The target is hypoxanthine phosphoribosyltransferase from the FCB group.

Target sequence: MNKIKVEDKEFEIFLENDALNKRIRLLGIQINIDYEGKCPLFIGVLNGSFLFMADLIKEISLPCEVAFMRVASYEGTSSSGKVKELIGLPENIEGRDIIIVEDIVDTGLTLTHILKMIKEKNPASVKVSSLLLKPSALKYDIEELEYIGFEIPNEFVVGYGLDYNGLGRNLTDIYRATEA

Starting minibinder sequence: GESEEERRERRAEEIRRTIRRGFADLKDLRNDDNKKIFDADRLLQYLKNLLERLLKDYPELQDAYDDALNDYN

Here is the predicted structure of the unmutated complex.
Amino acid sequence: MNKIKVEDKEFEIFLENDALNKRIRLLGIQINIDYEGKCPLFIGVLNGSFLFMADLIKEISLPCEVAFMRVASYEGTSSSGKVKELIGLPENIEGRDIIIVEDIVDTGLTLTHILKMIKEKNPASVKVSSLLLKPSALKYDIEELEYIGFEIPNEFVVGYGLDYNGLGRNLTDIYRATEA
Amino acid sequence: GESEEERRERRAEEIRRTIRRGFADLKDLRNDDNKKIFDADRLLQYLKNLLERLLKDYPELQDAYDDALNDYN
């Protein structure tokens, strides 16, 4: 099915699940090589990363650990621009090799705050894997952003964990909005 | 445990499998790049750089790498 509707908006196929899986396999190859002899701790940023995290972990041949966190923007509150932690960081960050797993990075604001929170716990290293990156939207220099799935245009997308108004996360493919 | 020679042999086989699967997946992704969603050439360069770094320690895998790259091209 090339087009779908999520609530009031029409979407068309953008990245098919087969292409996602092939790229994720290549990301796994990179990580297995880069982290040989180590035991990375993967921290998925909920909710959107859950499908990418699940498929990425299947490609990791190293001993590794998995945890999740969840933050929310205070946009539109008295704490505008601040990030509230909804599910806390795991206790075992100190001295660990951390890989943050994101579904998409656009401005980089949320990721910058997450990186600060993790670095305050004195990990041995921190890198980021993001399934999608909108490079034209990026407003922060994030040197840790190492494992990028796809660099995409500045388009609104849904599926494979990404939502529109809470819906569409369960779509197996990624779709892009047909109306700008 | 695993002896030093056994560890090297296991790692060499892991790298050999990575060469084969990595280029096979890149070939499939290159075919999908006709829609100009992403840059397959950039992905190829990352894989080449990584594998060429590993080949410095495993020169016996050079032929496998060259064959896989030639098949990709």
């Amino acid at each position: 099915m090339n087009k779908i509707k999520v609530e009031d908006k029409e979407f068309e196929i953008f990245l098919e699940n087969d292409a996602l899986n092939k790229r994720i396999r290549l990301l796994g190859i990179q990580i297995n090589i880069d982290y040989e002899g180590k035991c990375p701790l993967f921290i998925g940023v909920l909710n959107g990363s859950f499908l990418f995290m699940a498929d990425l972990i299947k490609e990791i041949s190293l001993p590794c650990e998995v945890a999740f966190m969840r933050v929310a923007s205070y946009e539109g509150t008295s704490s505008s621009g601040k990030v509230k932690e909804l599910i806390g960081l795991p206790e075992n960050i100190e001295g660990r090799d951390i890989i943050i797993v994101e579904d998409i990075v656009d401005t980089g604001l949320t990721l910058t705050h997450i990186l600060k929170m993790i670095k305050e716990k004195n990990p041995a290293s921190v890198k980021v894997s993001s399934l999608l990156l909108k490079p034209s939207a990026l407003k922060y220099d994030i040197e840790e952003l190492e494992y990028i799935g796809f660099e995409i245009p500045n388009e609104f997308v849904v599926g494979y964990g990404l939502d529109y108004n809470g819906l569409g996360r369960n779509l197996t493919d990624i779709y892009r909005a047909t109306e700008a | 445990g695993e002896s030093e020679e056994e560890r090297r042999e296991r790692r060499a086989e892991e790298i050999r499998r990575t060469i084969r699967r990595g280029f096979a997946d890149l070939k499939d992704l290159r075919n999908d790049d006709n829609k100009k969603i992403f840059d397959a050439d950039r992905l190829l360069q990352y894989l080449k750089n990584l594998l060429e770094r590993l080949l410095k320690d495993y020169p016996e895998l050079q032929d496998a790498y060259d064959d896989a790259l030639n098949d990709y091209n």

All structures and effects on binding described here come from computation rather than experiment.

## Step 1: L29->F

The binder mutation L29->F is predicted to leave the stability of the complex about the same. Leucine, in helix 1, lies against target A19, K22 and R23, whereas phenylalanine keeps only A19. The binder shifts, gaining contacts with target L15, F150 and E151 while giving up others at L26 and I33. These changes may offset each other, and the starting design remains the incumbent.

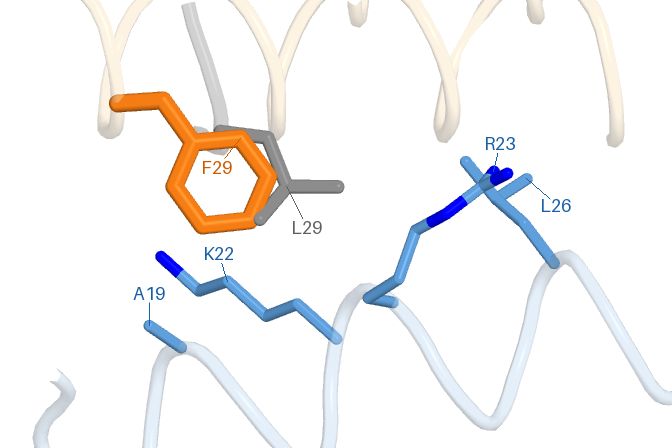
Binder L29->F, with the old side chain in gray, the new one in orange, and target A19, K22, R23 and L26 in blue. Each close-up shows one of several predicted models, with close polar atoms joined by dashes; the description keeps to bonds found in a majority of the models.

## Step 2: I37->F

With I37->F, the design is expected to bind about as well as the incumbent. This loop position already meets target F14 and L15, and the ring extends its reach to F150, I152 and P153, with a backbone hydrogen bond to E151. The contacts do not explain why the wider footprint brings no benefit. Isoleucine stays.

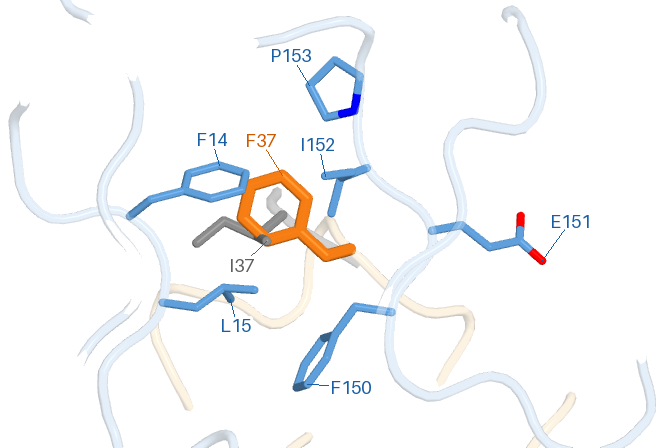
Binder I37->F among target F14, L15, F150, E151, I152 and P153.

## Step 3: L29->D/I37->Y

L29->D/I37->Y is predicted to destabilize the complex and is dropped. The variant has no reliable placement on the target, so its contacts are unknown. Aspartate puts a charge where leucine covered target A19, K22 and R23, a plausible cost, but its effect cannot be separated from that of the tyrosine in the loop.

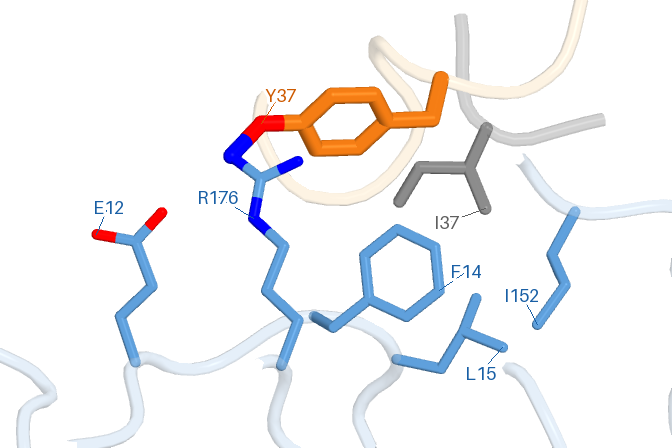
Binder I37->Y with target E12, F14, L15, I152 and R176.

## Step 4: L26->M

L26->M makes no appreciable difference to predicted stability. The binder's L26, in helix 1, rests on the target's own L26, while the more flexible methionine finds no lasting partner. The pose moves, taking binder D28 and L29 out of their packing with target K22 and bringing binder D39 and R42 to target E151. The trade appears even, and the incumbent stands.

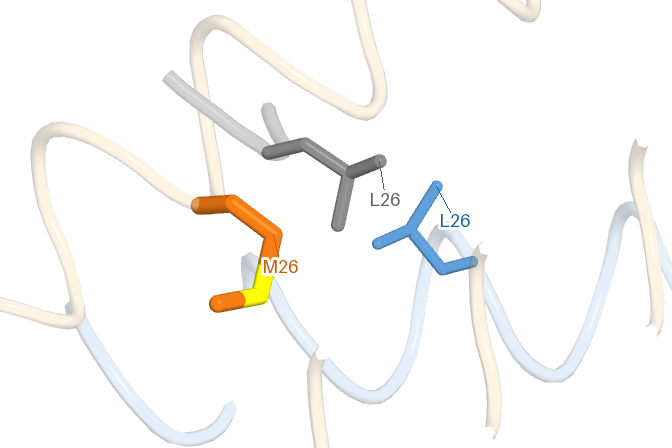
Binder L26->M opposite the target's L26.

## Step 5: R11->N/L43->K

The R11->N/L43->K variant is expected to be a much weaker binder and is discarded. In the incumbent, R11 of helix 1 forms a salt bridge with target E36, and L43 of helix 2 leans on target R23. The variant's binding mode is uncertain. Asparagine lacks the charge for that bridge and lysine could repel R23, so either mutation may be responsible.

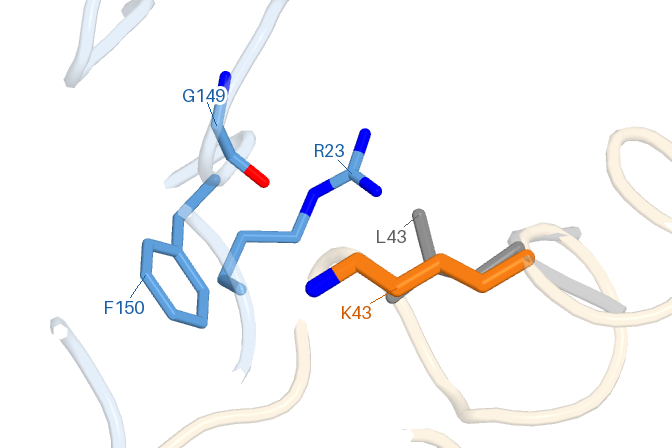
Binder L43->K, overlaid on the earlier pose, with target R23, G149 and F150.

## Step 6: L29->E

On its own, L29->E is predicted to destabilize the complex, so leucine is retained. An acid might seem a good match for target K22 and R23, yet no dependable pose emerges. The likely reason is that leucine uses the nonpolar stems of those side chains, along with target A19, as a hydrophobic surface that a carboxylate covers poorly.

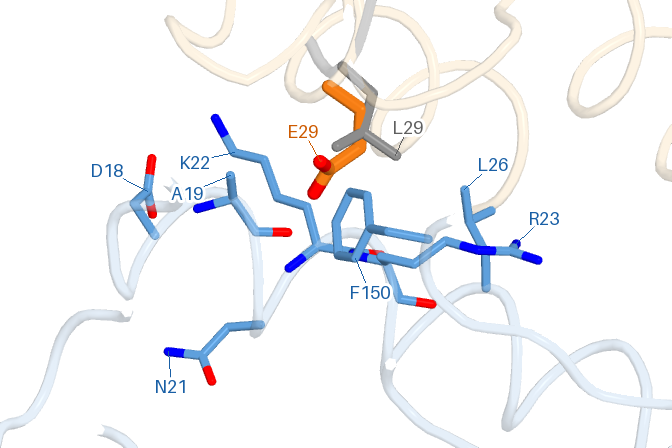
Binder L29->E, placed on the earlier pose, near target A19, K22, R23, L26 and F150.

## Step 7: D25->N/D28->N

D25->N/D28->N is predicted to destabilize the complex severely and is rejected. Along helix 1, binder D25 pairs with target R25 and touches target L26, while binder D28 pairs with target K22. Asparagine preserves size but removes charge, and the variant cannot be placed with confidence. This suggests that at least one of the salt bridges matters greatly, without showing which.

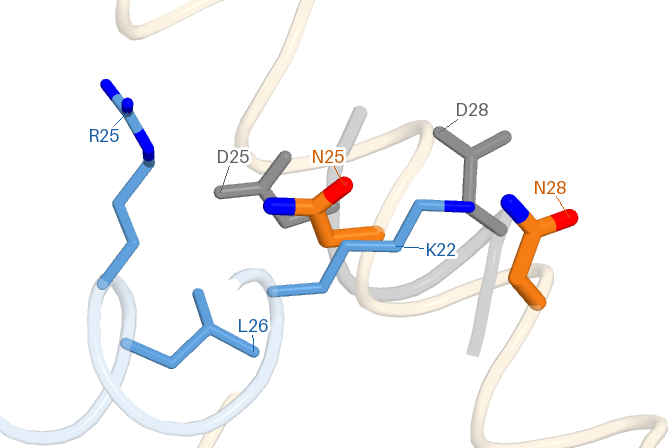
Binder D25->N/D28->N with target K22, R25 and L26.

## Step 8: Y46->I

Y46->I is predicted to stabilize the complex greatly, and the variant becomes the incumbent. The tyrosine in helix 2 has no consistent target contact, and isoleucine only grazes target Q30. So light a contact does not account for the size of the gain. Possibly the smaller side chain lets the helix settle more comfortably against the target.

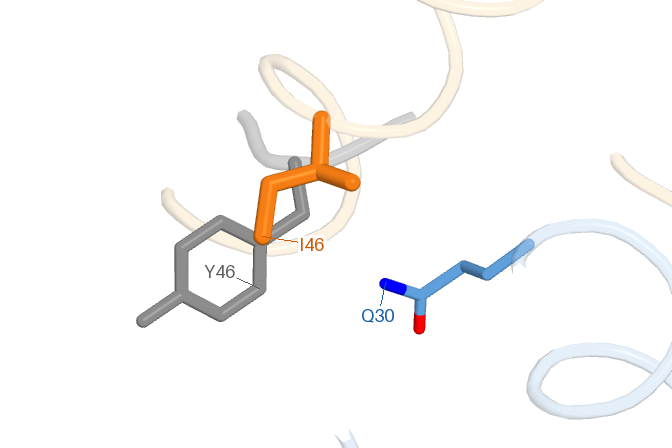
Binder Y46->I beside target Q30.

## Step 9: I37->P

Adding I37->P gives what is expected to be a weaker binder, so it is not kept. In the incumbent, I37 contacts target F14, L15 and F150. Proline holds F14 and reaches target I152 but loses the other two, and binder F38 also comes away from F150. Proline's constrained backbone may bend the loop away from that aromatic ring.

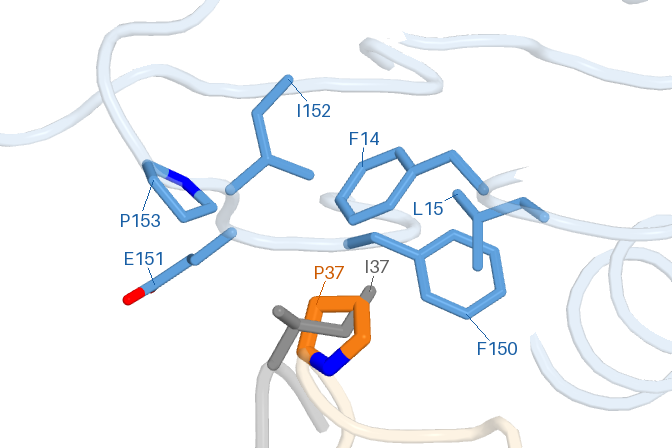
Binder I37->P with target F14, L15 and the stretch from F150 to P153.

## Step 10: R21->D

The R21->D variant is expected to be a far weaker binder, and arginine stays. Binder R21, in helix 1, lies against target R25 despite their like charges and forms a salt bridge with target E59. Aspartate bridges to R25 instead, and the contact between the two chains' L26 residues disappears. The E59 bridge and the packing seem to be worth more than relief of the repulsion.

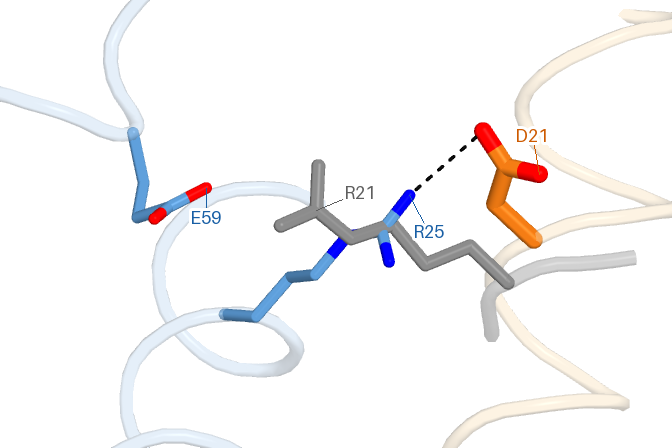
Binder R21->D with target R25 and E59.

## Step 11: D28->E

D28->E is predicted to destabilize the complex and is set aside. Both acids sit against target K22 and form a salt bridge with it, so the local contacts offer no explanation. Binder L26 does lose its contact with target L26, hinting that the longer side chain nudges helix 1 out of position.

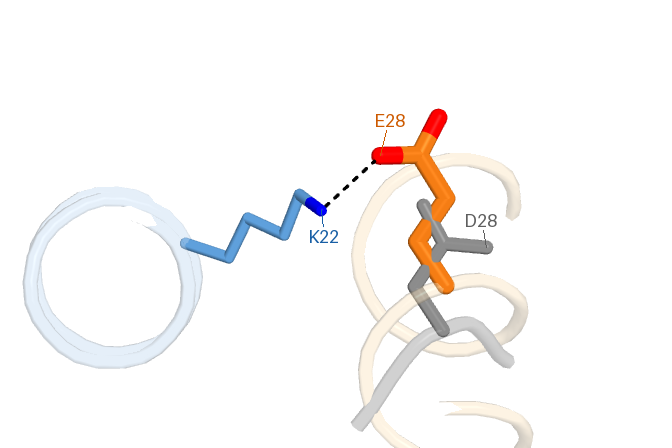
Binder D28->E next to target K22.

## Step 12: D33->F/K36->E

The loop mutations D33->F/K36->E are predicted to stabilize the complex, and both join Y46->I in the incumbent. Neither original residue holds a steady contact. Binder F33 now covers target L15, A19 and F150, while binder E36 just brushes target E151.

Nearby, binder I37 gives up target L15 and gains a backbone hydrogen bond to E151, binder R42 loses its salt bridge to E151, and binder L43 moves from target R23 to target L26. Burial of the new ring is an appealing explanation, but neither mutation is tested alone.

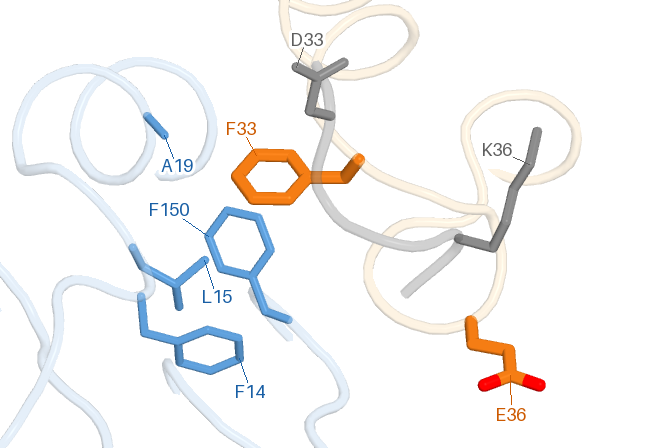
Binder D33->F/K36->E, with the old binder overlaid on the new pose, near target F14, L15, A19 and F150.

## Step 13: I37->L

With I37->L, the design is expected to be a weaker binder, leaving the incumbent in place. Leucine keeps target F14 and picks up I152, but loses both F150 and the backbone hydrogen bond to E151. Proline also loses F150, whereas the tolerated phenylalanine reaches it, so that contact may be what this position needs to preserve.

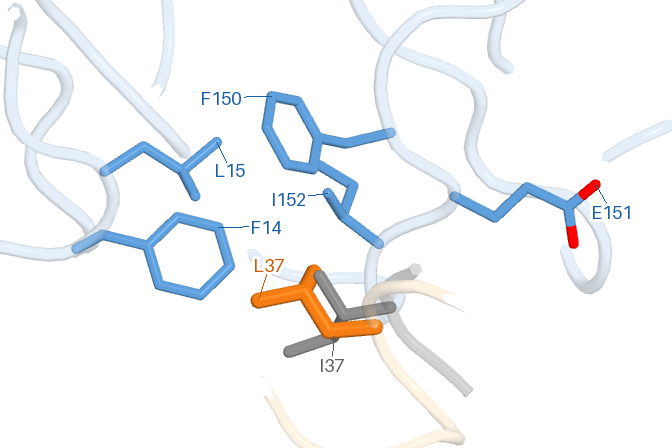
Binder I37->L among target F14, L15, F150, E151 and I152.

## Step 14: L29->A/L43->F

L29->A/L43->F is predicted to destabilize the complex by a wide margin and is not carried forward. Binder L29 spans target A19, K22, R23 and F150, while alanine scarcely reaches target L26. Phenylalanine at 43 keeps target L26 and adds R23. Binder D32 replaces D28 in the salt bridge to target K22, and binder F33 loses target L15. A cavity at 29 is a plausible cause, though crowding at 43 could contribute.

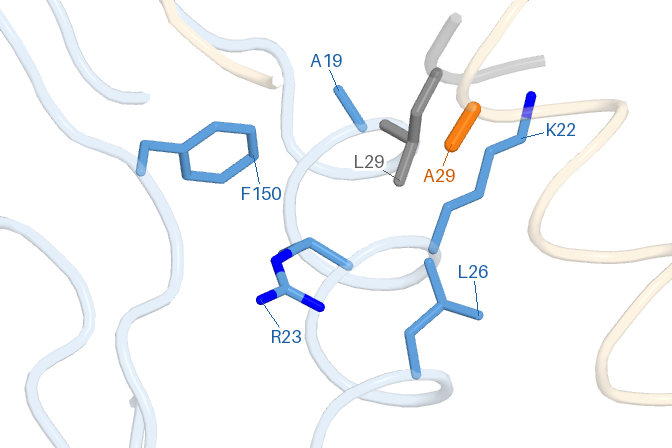
Binder L29->A facing target A19, K22, R23, L26 and F150.

## Step 15: L29->V/L43->T

The L29->V/L43->T variant is expected to be a weaker binder, so both leucines remain. Of leucine's partners, valine retains only target K22. Threonine leaves target L26 and makes only glancing contact with R23. Both side chains are shorter and branch next to the backbone, which may cost packing and helix stability, but their shares of the loss are unknown.

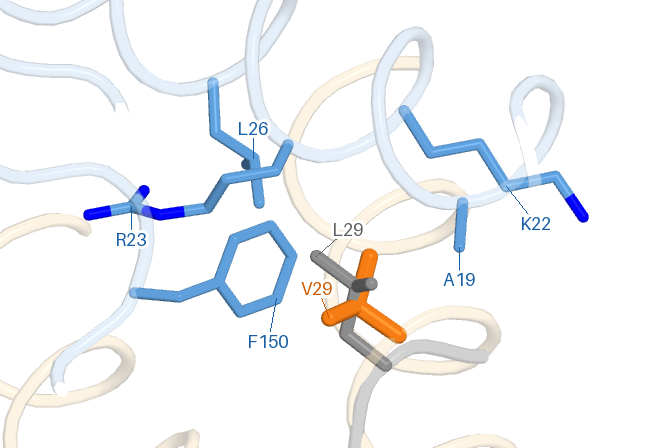
Binder L29->V with target A19, K22, R23, L26 and F150.

## Step 16: L51->F

L51->F yields what is expected to be a stronger binder and enters the incumbent. The leucine in helix 2 hardly reaches target I33, whereas phenylalanine lies against both I29 and I33. The larger ring probably fills spare room over this hydrophobic part of the target helix.

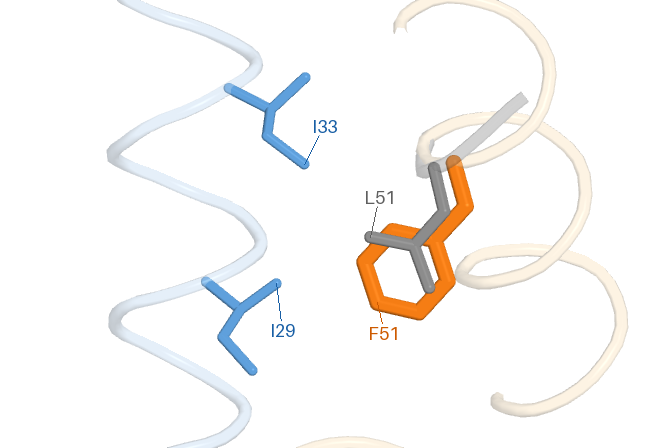
Binder L51->F beside target I29 and I33.

## Step 17: D25->K

D25->K is predicted to destabilize the complex sharply, and aspartate is kept. Binder D25 nestles against target K22 and L26 and forms a salt bridge with R25, while the lysine variant has no trustworthy pose. Reversing the charge probably turns attraction into repulsion at this basic patch, consistent with the loss when D25 and D28 are neutralized together.

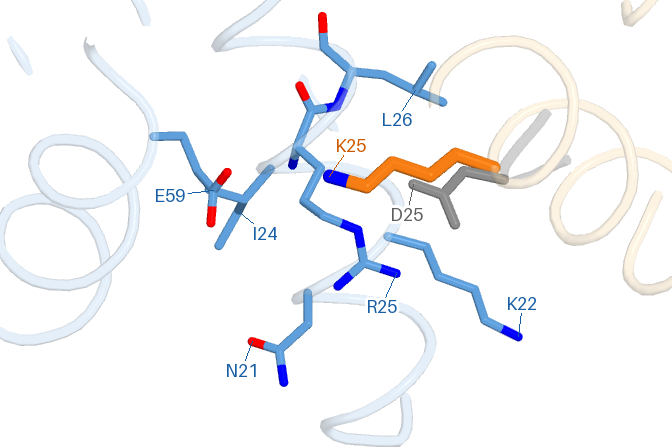
Binder D25->K, superimposed on the earlier pose, near target K22, R25, L26 and E59.

## The final design

The best design carries D33->F/K36->E/Y46->I/L51->F. It is expected to be a much stronger binder than the start, and its interface is modelled with confidence.

Final sequence: GESEEERRERRAEEIRRTIRRGFADLKDLRNDFNKEIFDADRLLQILKNLFERLLKDYPELQDAYDDALNDYN

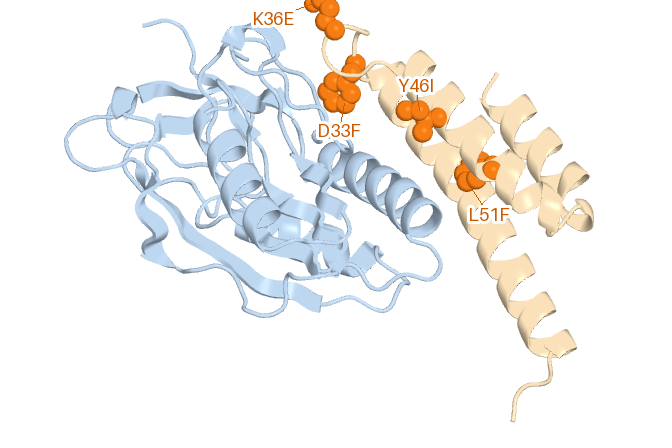
The whole final complex, with the target in pale blue, the binder in pale orange and the side chains that differ from the start as orange spheres.

## What the target favors

On binder helix 1, the predictions favor aspartates at 25 and 28, facing target R25 and K22, and leucine at 29 against target A19, K22, R23 and F150. Phenylalanine is tolerated at 29 in the starting design. Binder R11 and T18 extend this face to target E36 and I29, and arginine is preferred over aspartate at 21.

In the binder loop, the favored arrangement gathers hydrophobic F33, I37 and F38 around target F150, with I37 also touching target F14 and bonding to the backbone of E151. The benefit of F33 is seen only together with binder E36.

On helix 2, nonpolar side chains of the appropriate size are favored: L43 on target L26, isoleucine rather than tyrosine at 46 by target Q30, and L50, F51 and L54 around target I33, with F51 also reaching I29.

The predictions argue against neutralizing the binder's aspartate pair, reversing the charge at 25, lengthening 28, placing an acid at 29, or putting proline or leucine at 37. Small residues at 29 and replacements at 11 and 43 also fare poorly, although that evidence comes only from paired mutations.